# Mutating a helical minibinder against a bacterial response regulator domain

The starting design was a 77-residue minibinder that laid its first helix across the target, a bacterial response regulatory domain-containing protein.

Target sequence: MAAERIFIVEDDVDMVEALRLPLEAHGYRVFQAGSAREALGRIGEVNPDLIILDVMMESDTAGFQMAYQLRNPASDAPYAPYSRVPIMMLTAIGSVKRMKFSPETDGEFLPVDAYLEKPIRPEMLLERVAALLKKGERA

Starting binder: SKMTAKEIIFEAMALIMRLLLRIDKAMIKAKKKDPKKYEREKKLKKKVQDILNEVESADSEDVEELEKILEKVKALQ

Here is the predicted structure of the unmutated complex.
Amino acid sequence: MAAERIFIVEDDVDMVEALRLPLEAHGYRVFQAGSAREALGRIGEVNPDLIILDVMMESDTAGFQMAYQLRNPASDAPYAPYSRVPIMMLTAIGSVKRMKFSPETDGEFLPVDAYLEKPIRPEMLLERVAALLKKGERA
Amino acid sequence: SKMTAKEIIFEAMALIMRLLLRIDKAMIKAKKKDPKKYEREKKLKKKVQDILNEVESADSEDVEELEKILEKVKALQ
């Protein structure tokens, strides 16, 4: 059976390593891109089962715009085949729940399915990834 | 109680993307069935895209400017 394919979109190489090591140790196949543009250009090659996306990388808006492009509801949208791939966002914004933009409370109105607060805790990472992959199988 | 610049940008971007997705869905439904609604939604999308450009162009540390942009987005909700 093929390992699930995790696509990390993050410009901080130390952060990518912090994610990749526990994911690979758990049997996932890990791909990475350092920008939203690179990720969108390679998404067909990667064919991911889950995307881990830093919404505020290279610019404060690039990750959000990538998530929006992936979730475009038009059937002829450029990334339509990937519109249901689970997206977990990485954030340093510890007050996301206070601002009521958490996918747990506003899921249908946000372009992402879950978040993971930096700094990354391996056990939380693995728990969230497993939950999202299970959810994506049923979609 | 004061939001940081990054928190304001995060909230503004989340609201903008939520609104754009809702508009896109509405335009798809209206395209053949309600041309006037389609055009109203298209006009609203342009307005939201202009606000997105404001976020991208703003000084990322100017809390007052960013708060004004956030208020514009909230007014369209």

At one end of that helix, binder Lys6 formed a salt bridge with target Asp60, and binder Phe10 nestled among hydrophobic target residues including Val55, Met56, Phe64 and Met89. Further along, binder Met13, Met17, Leu20 and Leu21 covered the target helix that carries Phe64 and Tyr68. Binder Asp24 hydrogen-bonded to that tyrosine, while Glu56, on the binder's second helix, hydrogen-bonded to target Gln65.

All structures and binding outcomes here were computed predictions, and none was measured in an assay.

## 1. S60K

All told, the S60K mutant was predicted to bind no differently from the starting design. This binder loop position only grazed target Asp60, as either serine or lysine. The new positive charge formed no salt bridge with the acid, and serine stayed.

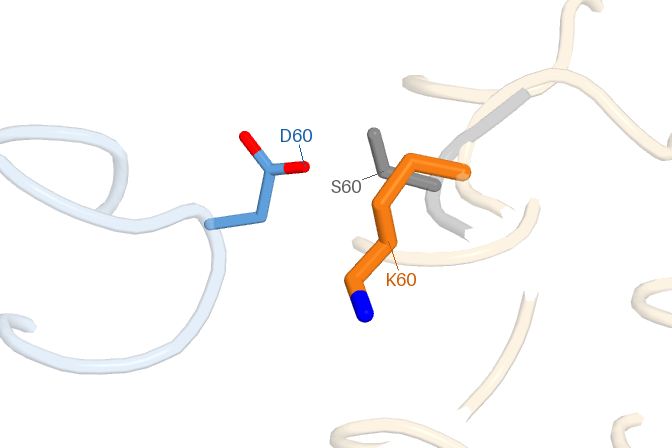
S60K beside target Asp60, with the old side chain in gray, the new one in orange and the target in blue. In every panel, a dashed line is a polar contact in that particular model; a bond that most other predictions lack is treated as absent in the text.

## 2. M17L

For the M17L mutant, predicted affinity held steady. Methionine, midway along the first helix, lay against target Phe64, Gln65 and Tyr68, whereas the branched leucine met Ala67, Tyr68 and Pro111. This looked like an even trade of nonpolar contacts, and the starting design stood.

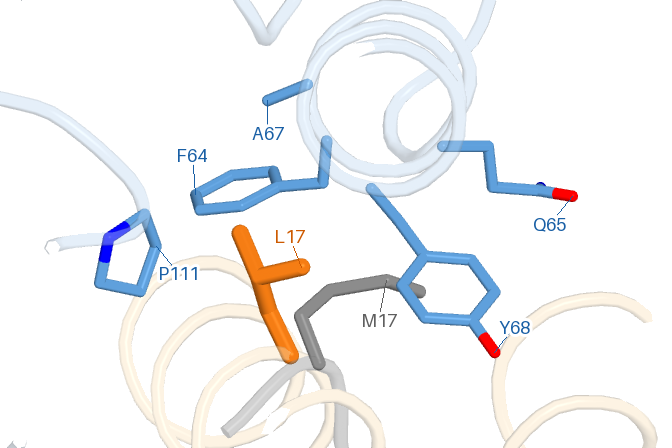
M17L with target Phe64, Gln65, Ala67, Tyr68 and Pro111.

## 3. K25R

Given K25R, the binder was expected to bind much as before. Both side chains rested on target Pro73 from the far part of the first helix. Either long, basic residue can offer a proline some aliphatic surface, so they were plausibly interchangeable. Lysine was retained.

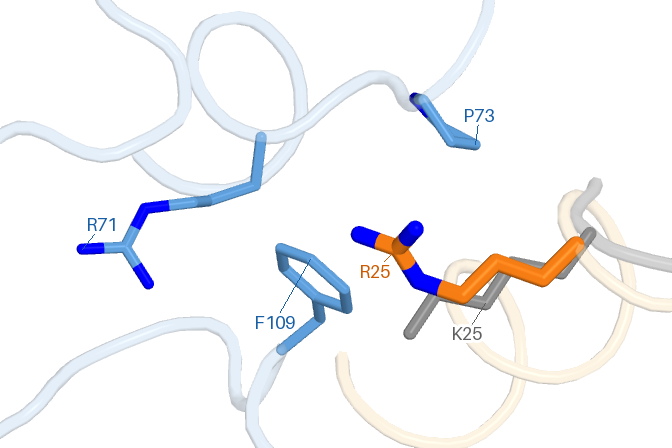
K25R near target Arg71, Pro73 and Phe109.

## 4. M3L

Overall, the M3L mutant bound about equally well in the prediction. In the binder's N-terminal loop, methionine had only brushed target Met99, and leucine settled against target Arg98 instead. That peripheral contact apparently added little, and the mutation was dropped.

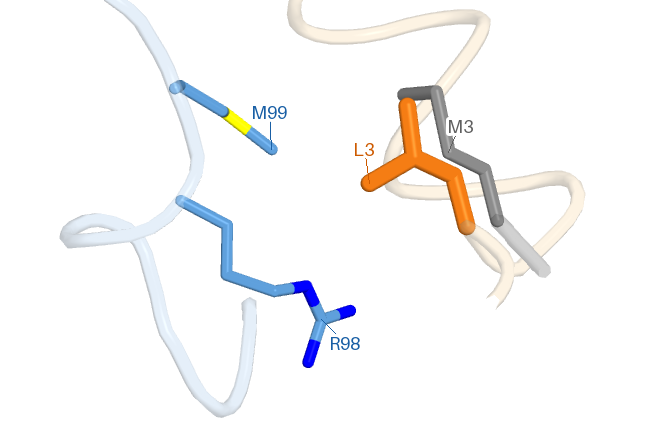
M3L alongside target Arg98 and Met99.

## 5. A14K

With A14K, computed affinity stayed level. Lysine kept alanine's contact with target Phe101 and reached Leu110 too. Binder Arg18 gained a salt bridge to target Asp106, while binder Phe10 lost target Val96. The site seemed to have room for a long side chain without rewarding it, so alanine remained.

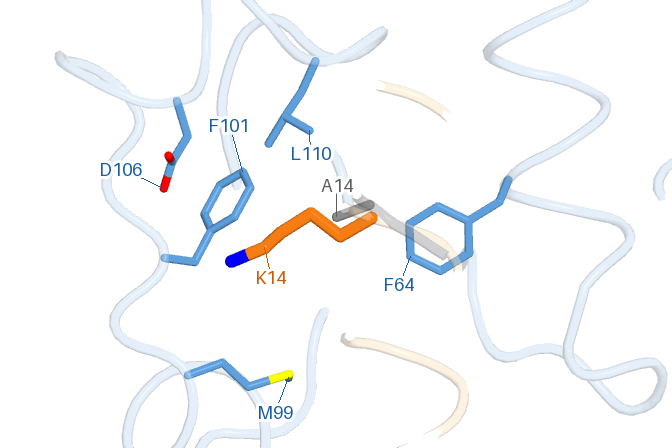
A14K among target Phe64, Met99, Phe101, Asp106 and Leu110.

## 6. L15F

A binder carrying L15F was predicted to do no better or worse. Although it sits on the first helix, position 15 made no lasting target contact with either residue. The aromatic ring presumably had nothing to bury itself against, and it was not kept.

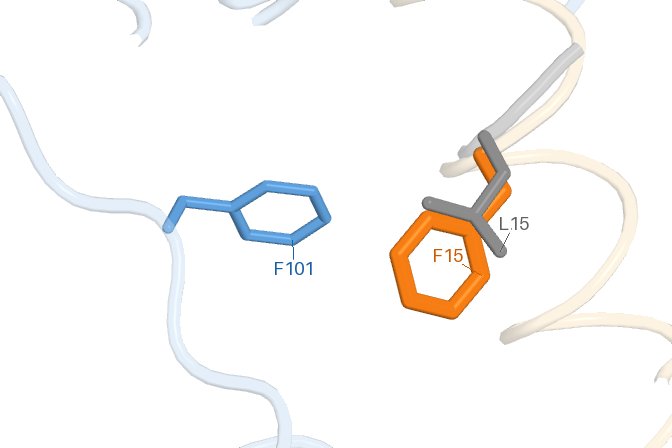
L15F shown with target Phe101.

## 7. R18K

On balance, the R18K mutant matched the starting design in modelled binding. Lysine preserved arginine's contact with target Phe109 and added Glu108 next door. Elsewhere, binder Ile9 and Asp24 lost their packing against target Met56 and Tyr68, respectively. These shifts may have cancelled out, and arginine stayed.

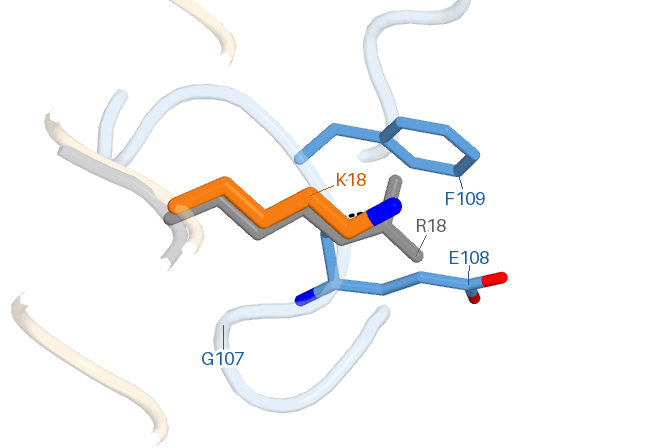
R18K next to target Gly107, Glu108 and Phe109.

## 8. K6Y

For K6Y, predicted affinity was essentially unchanged. Tyrosine still touched target Met56, but exchanged lysine's salt bridge to Asp60 for packing against target Ala92 and a hydrogen bond to its backbone. Binder Ile9 also left target Asp60, and binder Phe10 left target Val96. The new interactions seemingly just replaced the old, and the mutation was set aside.

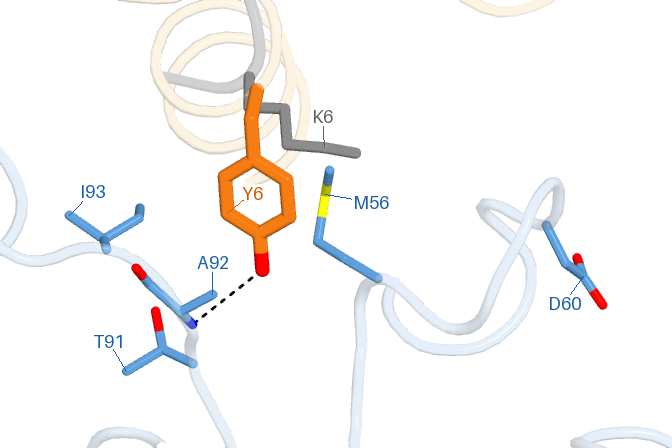
K6Y with target Met56, Asp60, Thr91, Ala92 and Ile93.

## 9. I16W

Given I16W, the binder was predicted to bind the target far better. Isoleucine at this first-helix position had made no consistent target contact, but tryptophan reached Gln65 and Tyr68 on the target helix. Its broad indole suits packing against both an amide and an aromatic ring, which likely brought an idle position into the interface.

The neighbours adjusted too. Binder Met17 moved from target Gln65 to Ala67, and binder Arg18 gained target Phe101 and a salt bridge to Asp106, although binder Ile9 lost target Met56. This mutant became the best design so far and the base for further mutations.

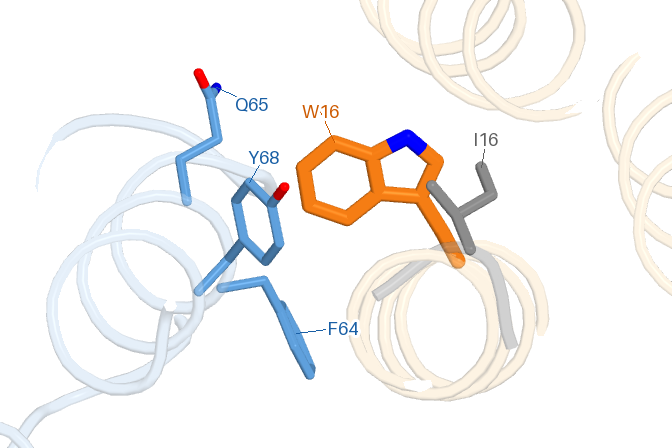
I16W beside target Phe64, Gln65 and Tyr68.

## 10. M13L

All told, the M13L mutant was predicted to bind more weakly than the I16W design. Both residues sat against target Thr61 and Phe64, so the contacts alone did not explain the loss. Perhaps flexible, unbranched methionine fitted that surface more closely than leucine could. Binder Met13 was retained.

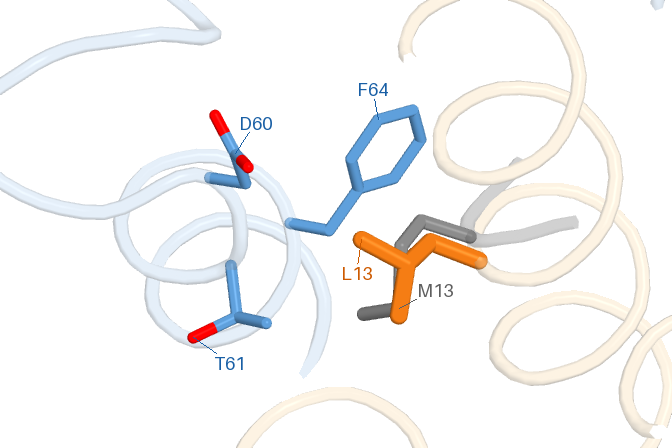
M13L with target Asp60, Thr61 and Phe64.

## 11. L15Y

For the L15Y mutant, computed affinity stayed about that of the best design so far. Like phenylalanine earlier, tyrosine found no stable partner on the target, even with a hydroxyl available for hydrogen bonding. Leucine was left in place.

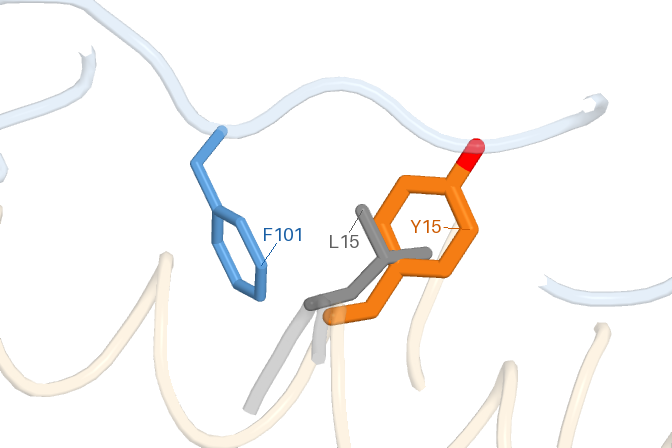
L15Y shown with target Phe101.

## 12. A14M

Adding A14M was expected to make no real difference to binding. Alanine, which in this background touched target Met99, gave way to a methionine that reached target Phe64, Met89, Phe101 and Tyr115. However, binder Met17 came away from target Ala67 and Tyr68. The methionines, about a helical turn apart, may have competed for space, and the mutation was not adopted.

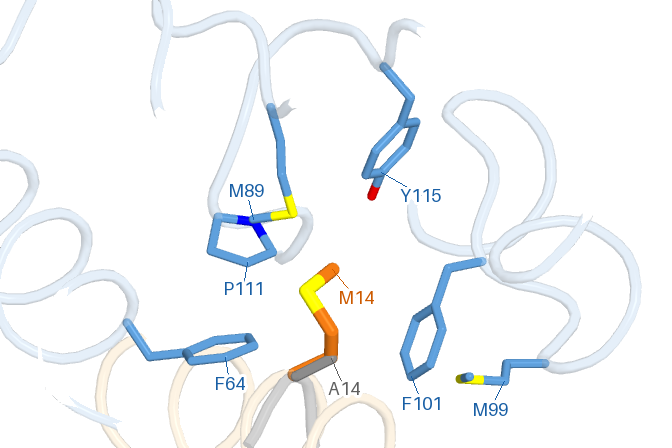
A14M among target Phe64, Met89, Met99, Phe101, Pro111 and Tyr115.

## 13. R22Q

The R22Q mutant bound no differently in the prediction. Neither side chain at this first-helix position engaged the target consistently, which probably explains why removing the charge mattered so little. Binder Ile9 regained target Met56, but the I16W design remained the best so far.

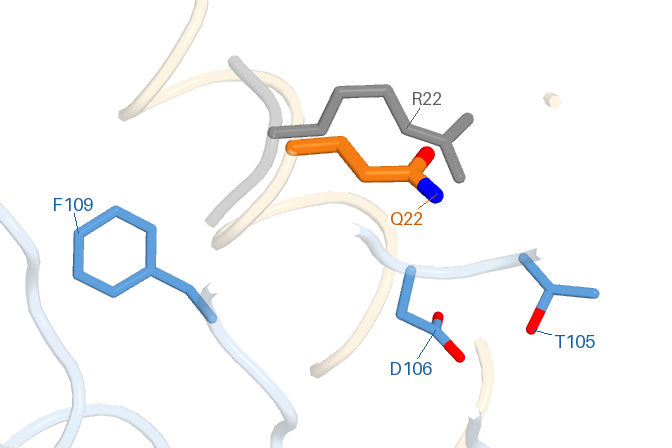
R22Q shown with target Thr105, Asp106 and Phe109.

## 14. I9T

With I9T, modelled affinity held steady. Isoleucine had touched target Asp60, and the smaller, more polar threonine touched both Asp60 and Met56. Binder Val55 picked up target Thr61, while binder Arg18 lost its salt bridge to target Asp106. This spot beside a target loop did not appear to need a large hydrophobe, though isoleucine was kept.

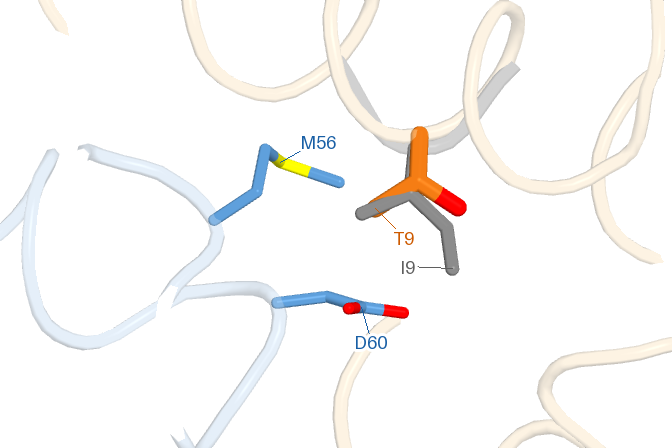
I9T next to target Met56 and Asp60.

## 15. M17Q

Given M17Q, the binder was predicted to bind worse. Methionine had lain among target Phe64, Ala67, Tyr68 and Pro111. Glutamine kept Phe64 and Pro111 and hydrogen-bonded to the Phe64 backbone, but lost Ala67 and Tyr68, and binder Ile28 parted from target Ala74. The hydrogen bond probably could not repay the cost of stripping water from an amide in such a nonpolar site. The mutation was rejected.

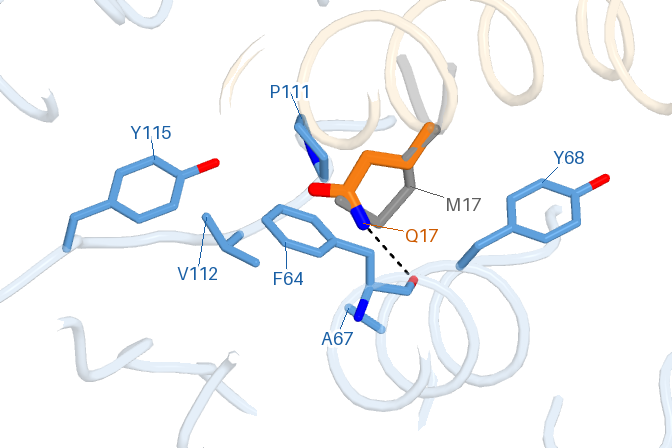
M17Q among target Phe64, Ala67, Tyr68, Pro111, Val112 and Tyr115.

## 16. E11D

Overall, the E11D mutant was computed to bind about as well as the best design so far. Aspartate kept glutamate's contact with target Met99 and added packing and a salt bridge with target Arg98. Ion pairs near solvent often yield little because water competes for both charges, which may have applied here. Glutamate stayed.

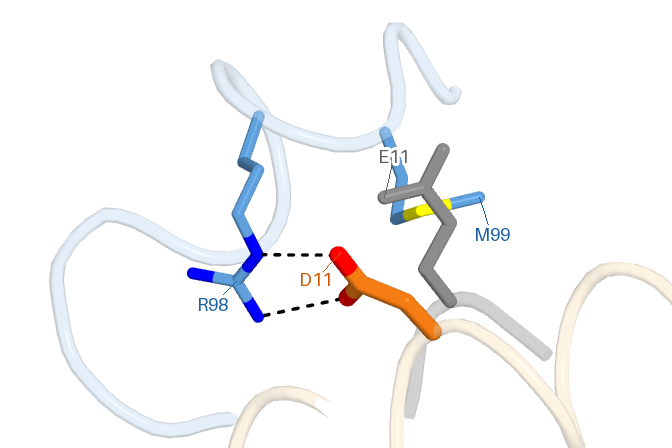
E11D alongside target Arg98 and Met99.

## 17. W16F

For the W16F mutant, predicted affinity declined sharply. Tryptophan had covered target Gln65 and Tyr68, whereas phenylalanine held no persistent target contact. Binder Met17 also lost target Ala67, and Leu52 on the binder's second helix lost target Thr61 and Gln65. Since neither isoleucine nor phenylalanine engaged the target, the indole's reach seemed to matter beyond simply being hydrophobic or aromatic. Tryptophan was retained.

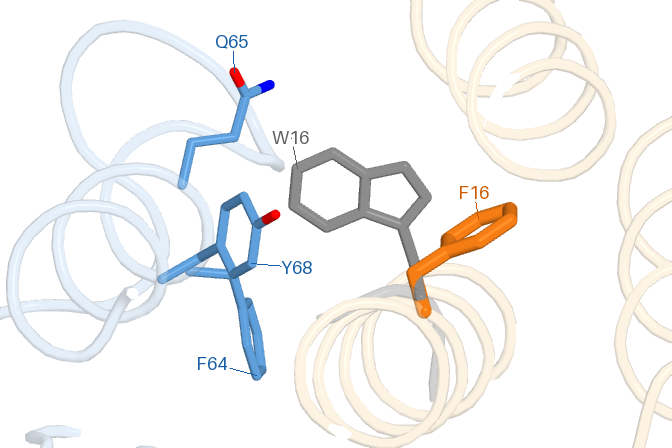
W16F beside target Phe64, Gln65 and Tyr68.

## 18. M17L

Given M17L on top of I16W, the binder was predicted to bind better. Leucine kept target Ala67, Tyr68 and Pro111 but gave up Phe64, which binder Trp16 now touched. Binder Ile9 regained target Met56, and binder Ile28 lost target Ala74.

The same mutation had been neutral beside binder Ile16, so its predicted benefit depended on the tryptophan. Possibly the shorter leucine let the indole settle against target Phe64. I16W+M17L became the best design so far.

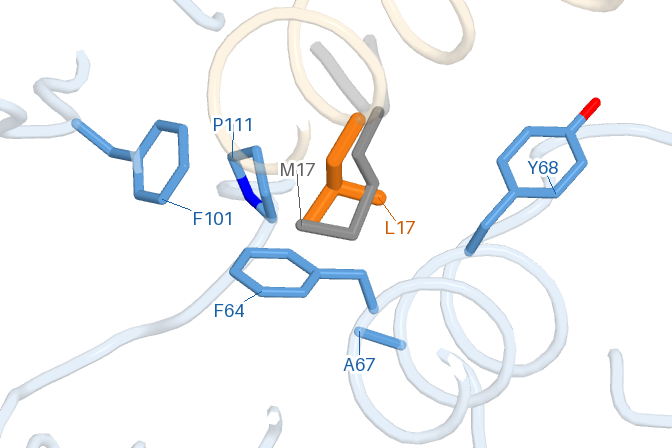
M17L with target Phe64, Ala67, Tyr68, Phe101 and Pro111.

## 19. I9A

All told, the I9A mutant was predicted to bind no differently from I16W+M17L. Alanine held on to target Asp60 but not Met56. Binder Leu17 gained target Phe64 and binder Val55 gained target Thr61, while binder Lys25 lost target Pro73. As with threonine, bulk at position 9 appeared dispensable, but the mutation was not carried forward.

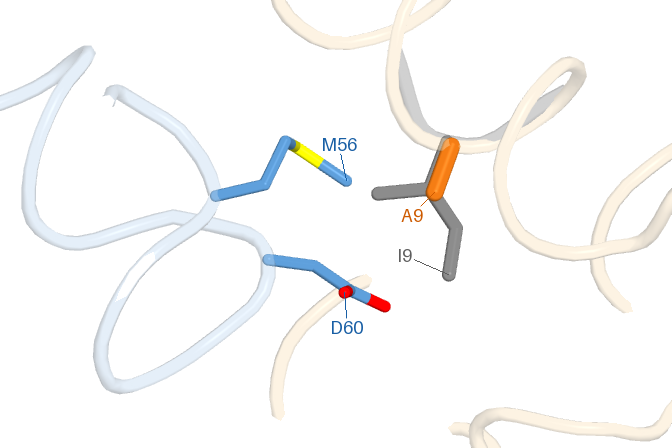
I9A next to target Met56 and Asp60.

## The final design

The best design overall was I16W+M17L, which had a confidently modelled interface and was predicted to bind far better than the start.

Final binder: SKMTAKEIIFEAMALWLRLLLRIDKAMIKAKKKDPKKYEREKKLKKKVQDILNEVESADSEDVEELEKILEKVKALQ

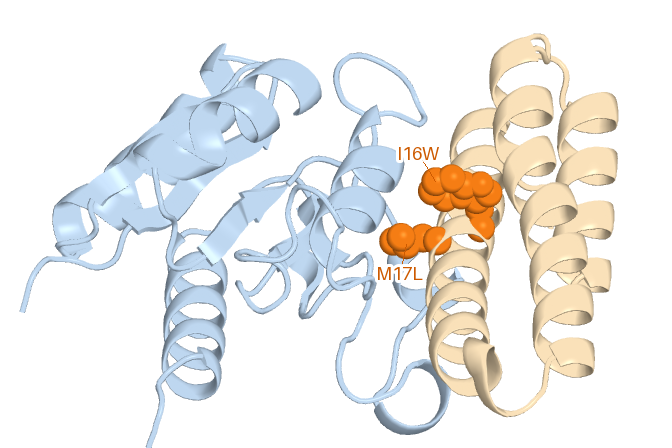
The final complex, with the target in pale blue, the binder in pale orange and the I16W+M17L side chains as orange spheres.

## What this target wants from a binder

The predictions favored a helix with a closely fitted nonpolar face over target Phe64, Gln65, Ala67 and Tyr68. That meant tryptophan at binder position 16, leucine at 17 once the tryptophan was present, and methionine at 13 against target Thr61 and Phe64.

Around that core, binder Phe10 occupied the hydrophobic patch by target Val55 and Met89, and binder Leu20, Leu21 and Asp24 surrounded target Tyr68. Binder Leu52 and Glu56 met target Thr61 and Gln65. None of these was mutated, so their importance was suggested only by their contacts.

The substitutions to avoid, according to the predictions, were a smaller hydrophobe at binder position 16, a polar amide at 17 and leucine at 13. The changes tried at binder positions 3, 6, 9, 11, 14, 15, 18, 22, 25 and 60 left predicted binding about the same, even when they added packing or a salt bridge.